Client: The target is a Roadblock/LAMTOR2 domain-containing protein from Persephonella sp.

Target sequence: MATGRTLQALQECINYAKDELGDGLISSDIYSNDGLPVVEGYNTNPKASALFANITDYIRKAVVSSNFPNLGDYYLINLEDDRLVIVLLTESFQWQMLIDHRKIKLGYLFSIFFPEAIRRFKEAVLVS

Starting nanobody sequence: QWQLVESGGGLVQAGGSLRLSCTASGFTGPLDTAGWYRQTAGNEREWVAFILRSGTANYADSVKGRFTISRDNAKNTVYLQMNSLKPEDTAVYYCAAFAIRGDILRLYWGQGTPVTVSS

Modelled complex:
């Protein structure tokens, strides 16, 4: 049974990242600001959604209380073992990706992947 | 009106068990991903477990092996079986679930059901 256009479009975001990043994508999940997954993820680590939802919340609270500009459309975290975490943000959902930095160059991510991924993600959550 | 209604909370001795239920009322379609959260006074709400529409379940480390989330899609109901309860499990437990209303995916929350585990 179809579960709605937003749900389908969010699933297509996961599929887009899988197709575009290939084996450079280690895992990906889309979840609410409270860490509740909205679609079936790719190589899901259930702790990741709860973890990064909390991290996002801490960053938002910290920048607001410090009169810093609010979070924009994404943040990145460089991890050990050539791992990169990317979290794309909308008002209601977050899209976390764990990437093998050895297989995907930053120039490609910023110039090619991010513009299209962000466009798809924003359109998915605005479908009504 | 569309609401999630929790039940099954109460007072229980340490080592005991409780089963929470979360039933969708007024919904015209199925629940999608559903989960349980809990909150103690003066603290932020914490994730406990979630279950995908497929039935795949996931748990916070603090409850893994003791709690079991399940669902009955025909009844639009989500359950949390809580075994080997500890005083630190004392909290208000909230149900949350995605559902589609008017072609828009929305996240619904229950009002909460209190659980007290005494030593």
């Amino acid at each position: 049974m179809a579960t709605g256009r937003t749900l389908q479009a969010l699933q297509e975001c996961i599929n887009y990242a899988k197709d575009e990043l290939g084996d450079g994508l280690i895992s990906s999940d889309i979840y609410s600001n409270d860490g509740l997954p909205v679609v079936e993820g790719y190589n899901t680590n259930p702790k990741a959604s709860a973890l990064f939802a909390n991290i996002t919340d801490y960053i938002r609270k910290a920048v607001v209380s410090s009169n810093f500009p609010n979070l924009g459309d994404y943040y990145l975290i460089n991890l050990e073992d050539d791992r990169l975490v990317i979290v794309l943000l909308t008002e209601s959902f977050q899209w976390q990706m764990l990437i093998d930095h050895r297989k995907i160059k930053l120039g490609y991510l910023f110039s090619i992947f991010f513009p299209e991924a962000i466009r798809r993600f924003k359109e998915a959550v605005l479908v009504s | 009106q569309w609401q999630l209604v929790e039940s099954g909370g109460g007072l229980v001795q340490a080592g005991g068990s409780l089963r929470l239920s979360c039933t969708a009322s007024g919904f015209t379609g199925p629940l999608d991903t559903a989960g349980w959260y809990r909150q103690t006074a003066g603290n932020e709400r914490e994730w406990v477990a979630f279950i995908l529409r497929s039935g795949t379940a996931n748990y916070a480390d603090s409850v893994k092996g003791r709690f079991t989330i399940s669902r009955d899609n025909a009844k639009n109901t989500v359950y949390l079986q809580m075994n080997s309860l500890k005083p630190e499990d004392t909290a208000v437990y909230y149900c949350a679930a995605f559902a589609i209303r008017g072609d828009i995916l929305r996240l619904y929350w229950g009002q909460g059901t209190p659980v007290t585990v005494s030593s």

Consultant: None of these binders has been made or tested, so all structures and binding effects are predictions.

Client: Numbering sequentially along each chain, I'm worried the binder substitution I100F might wreck binding. Should I be?

Consultant: No, predicted binding stays about the same. In CDR3, isoleucine rests against target T3, whereas phenylalanine meets target G4 and L7, apparently an even trade along one helix. The starting sequence remains the working design.

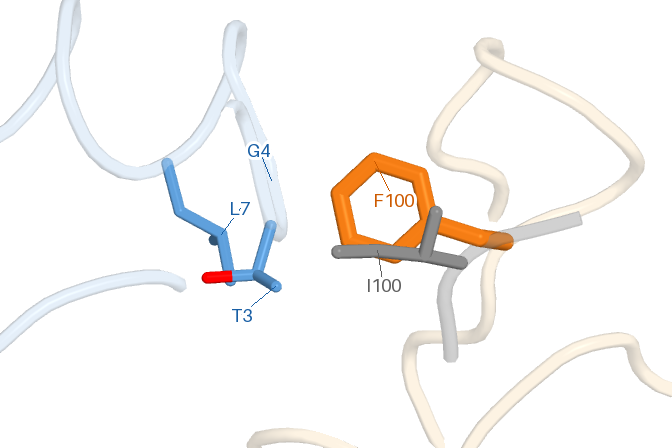
I100F beside target T3, G4 and L7, with the old side chain gray, the new one orange and target residues blue. The close-ups each come from a single predicted structure, whose polar contacts are dashed; a bond that most other predictions lack is treated as absent in the text.

Client: Would F98Y with L105K hurt how this binder sticks?

Consultant: Yes, the pair is predicted to hurt. Both CDR3 positions keep target F93 but lose V38, and position 98 also loses target L36. The binder shifts, and its framework Y37 gives up hydrogen bonds to the backbone of target D34 and L36. Added polarity may suit this greasy patch poorly, though neither substitution can be blamed alone.

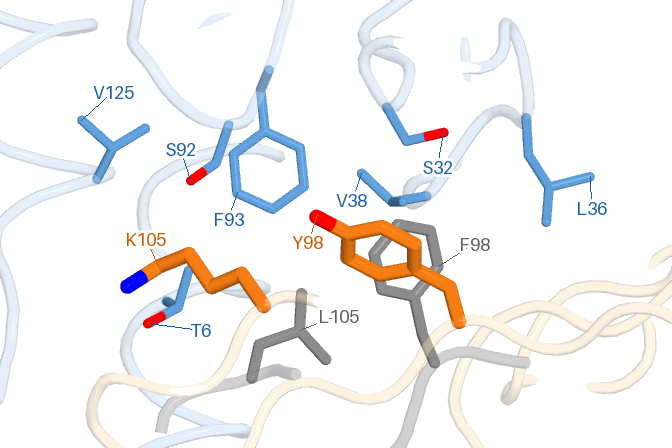
F98Y and L105K near target L36, V38, S92 and F93.

Client: Might the T33Y design bind more poorly?

Consultant: Yes, far poorer binding is expected. In CDR1, threonine fits against target L36 and P37 and hydrogen-bonds to the P37 backbone. With tyrosine, no reliable binding arrangement emerges. Its ring is probably too large for such a close approach.

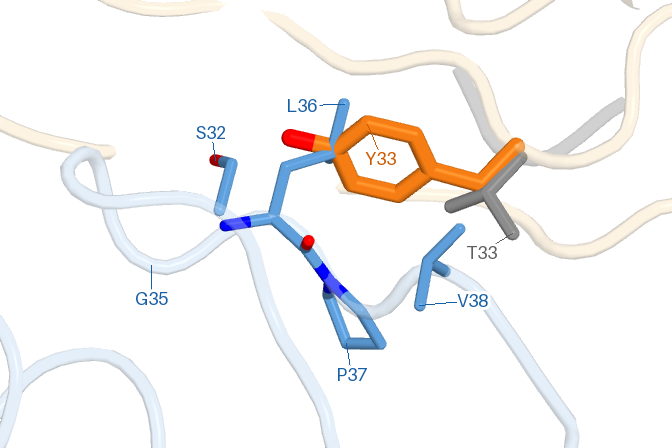
T33Y overlaid on the earlier pose, near target L36, P37 and V38.

Client: Would N58Y with I100F be considered affinity-maturing?

Consultant: Yes, predicted affinity improves, and this becomes the working design. In CDR2, tyrosine keeps asparagine's contact with target P46 and adds T44, while binder F100 touches target T3 and L7. Since I100F alone changes little, the gain plausibly comes from tyrosine's broad ring against proline, although the substitutions could cooperate.

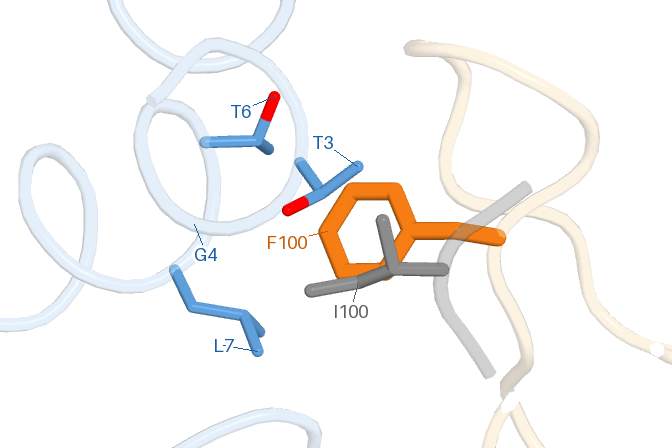
I100F beside target T3, G4, T6 and L7.

Client: True or false: with T33Y added now, the binder no longer binds as well as the working design.

Consultant: True, it is predicted to bind far less well. Threonine's fit against target L36 and P37 again gives way to an uncertain placement. The changes elsewhere apparently make no room for a ring here.

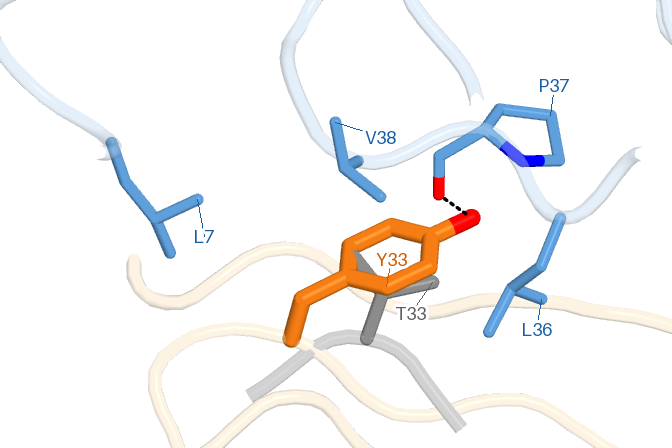
T33Y near target L7, L36, P37 and V38.

Client: Is T56K with F98L expected to increase affinity?

Consultant: No, a decrease is expected. Position 56 in CDR2, previously without a stable contact, gains a salt bridge to target E40. Leucine at 98 keeps target L36 and V38 but loses S32 and F93, which may outweigh the new charge pair.

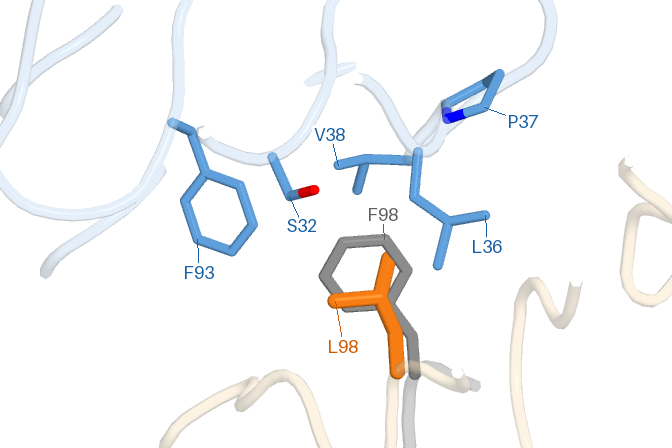
F98L beside target S32, L36, V38 and F93.

Client: I'm worried G35I with Y58D might wreck binding. Should I be?

Consultant: Yes, binding is predicted to worsen sharply, with no dependable placement. Binder G35 in CDR1 only grazes target L36, and isoleucine may not fit there. Aspartate removes the ring lying against target T44 and P46 and might repel target E40. Either substitution could be responsible.

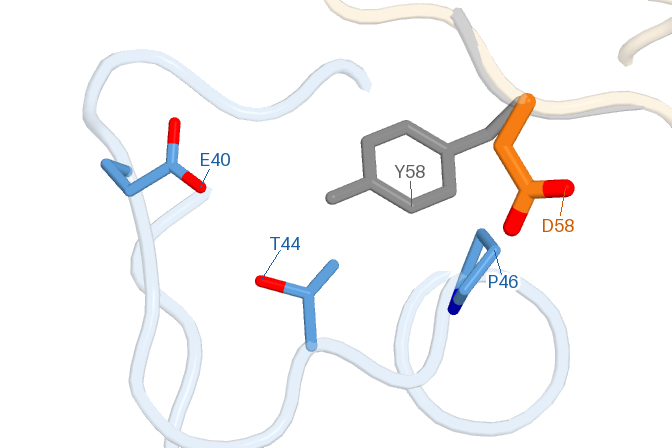
Y58D overlaid on the earlier pose, near target E40, T44 and P46.

Client: Would F98L alone hurt binding?

Consultant: Yes, it's predicted to hurt. Leucine again loses target S32 and F93, and binder F50 loses target P46. New contacts from binder S54 to target E40 and binder L107 to target D34 don't compensate. Being hydrophobic seems insufficient at 98 without phenylalanine's reach.

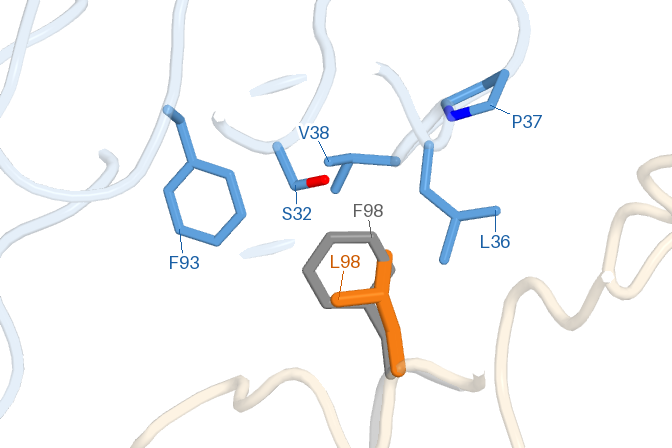
F98L among target S32, L36, P37, V38 and F93.

Client: Might the L105H design bind more poorly?

Consultant: Yes, much poorer binding is expected, and the binder has no convincing position. In the working design, leucine only brushes target T6, L7, V38 and F93, so contacts alone don't explain the size of the loss. A polar ring may be unwelcome on this largely nonpolar surface.

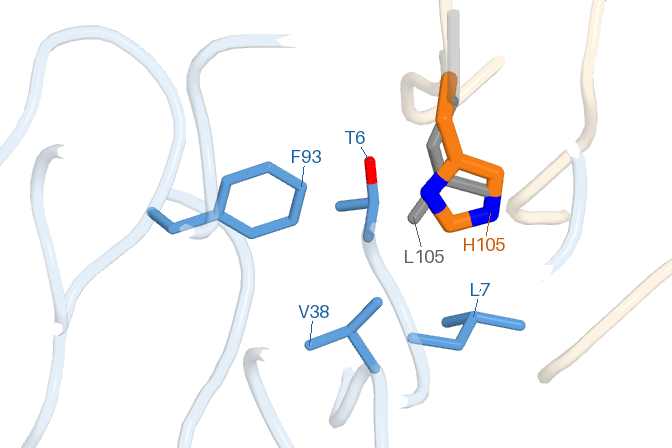
L105H overlaid on the earlier pose, near target T6, L7, V38 and F93.

Client: Would Y58R count as affinity-maturing?

Consultant: No, it erodes predicted affinity. Arginine retains target P46 but loses T44, leaving the same partner asparagine has at the start. That supports the idea that a flat ring covers this spot better than a flexible, charged chain.

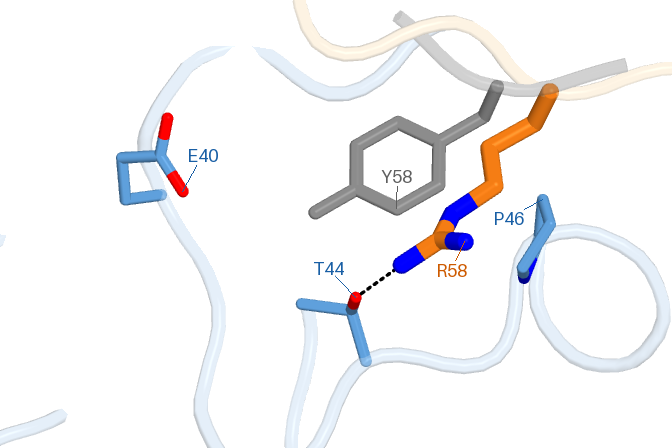
Y58R beside target E40, T44 and P46.

Client: True or false: with G35Q and F50W, the binder falls short of the working design.

Consultant: True, predicted binding is far weaker, with no trustworthy arrangement. Binder F50 in CDR2 already lies against target L36, P37 and P46, and binder G35 skims that same leucine. Enlarging both may crowd the target loop, but their separate effects are unknown.

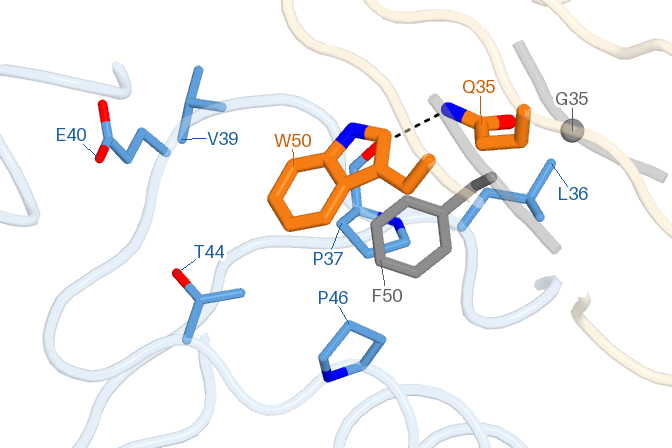
F50W and G35Q near target L36, P37 and P46.

Client: Is G29S with D32Q expected to increase affinity?

Consultant: Yes, an increase is expected, and both CDR1 substitutions join the working design. Position 29 has no lasting target contact before or after. At 32, aspartate hardly reaches target L7 and V38, whereas glutamine settles against L7. Removing a charge beside nonpolar residues may help, though serine could also influence the loop's shape.

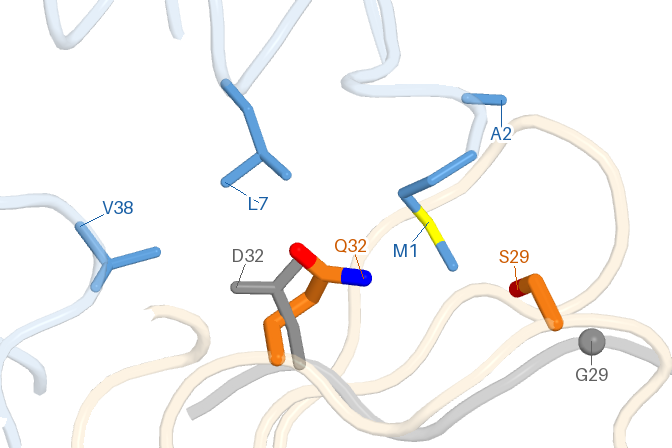
D32Q and G29S with target M1, A2, L7 and V38.

Client: Should I worry that P30M with Q32F might wreck binding?

Consultant: Yes, binding is predicted to worsen greatly. The contacts don't explain it: binder position 30 still has no consistent partner, and 32 still meets target L7. Losing proline's rigidity or adding a bulky ring might disturb CDR1.

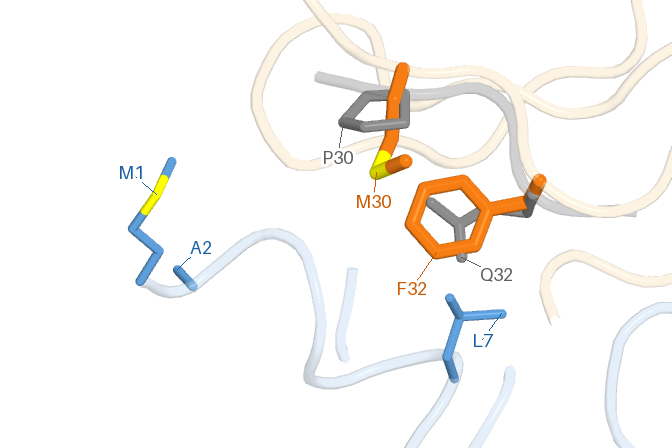
Q32F and P30M with target M1, A2 and L7.

Client: Would D103Q with L105N hurt how it sticks?

Consultant: Yes, it's predicted to hurt badly, leaving the binder's placement unresolved. In CDR3, D103 has no regular target partner, while L105 rests on target L7. The loss fits the other designs with polar replacements at 105, but D103Q may contribute.

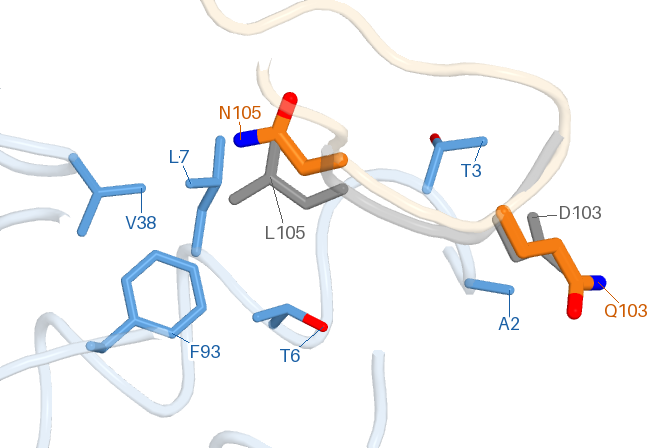
L105N and D103Q with target T6, L7, V38 and F93.

Client: Might the L52F design bind more poorly?

Consultant: No, it is predicted to bind better and becomes the working design. In CDR2, leucine contacts only target E40, while phenylalanine also reaches P37, V39 and T44. Binder T33 gains a hydrogen bond to the backbone of target V38, suggesting that the ring fills available space and helps seat the loop.

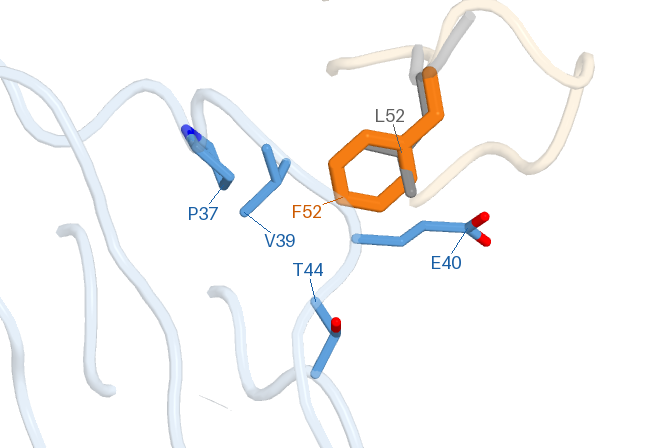
L52F beside target P37, V39, E40 and T44.

Client: Which design is best overall?

Consultant: The one carrying G29S, D32Q, L52F, N58Y and I100F. It is predicted to bind far better than the start, with a confidently modelled interface.

Final sequence: QWQLVESGGGLVQAGGSLRLSCTASGFTSPLQTAGWYRQTAGNEREWVAFIFRSGTAYYADSVKGRFTISRDNAKNTVYLQMNSLKPEDTAVYYCAAFAFRGDILRLYWGQGTPVTVSS

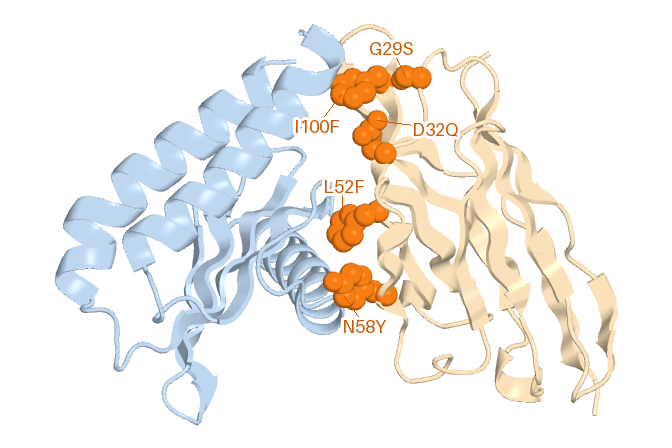
The final complex, with the target pale blue, the binder pale orange and side chains that differ from the start as orange spheres.

Client: What does this target want from a binder?

Consultant: The predictions favor backbone hydrogen bonds and aromatic packing along the target loop from D34 to E40. Binder T33 and Y37 supply the hydrogen bonds. Phenylalanine at binder 98 spans target L36, V38 and F93, while binder F50, F52 and Y58 together cover target P37, T44 and P46. Beside target L7, the favored binder has neutral glutamine at 32 and leucine at 105, while position 100 appears to accept isoleucine or phenylalanine. Binder D61 retains a salt bridge to target K47.

The predictions argue against a bulky ring at binder 33, leucine at 98, arginine at 58 and polar residues at 105. Enlarging binder 35 or 50, tyrosine at 98, aspartate at 58 and P30M with Q32F also look risky, though that evidence comes only from paired substitutions.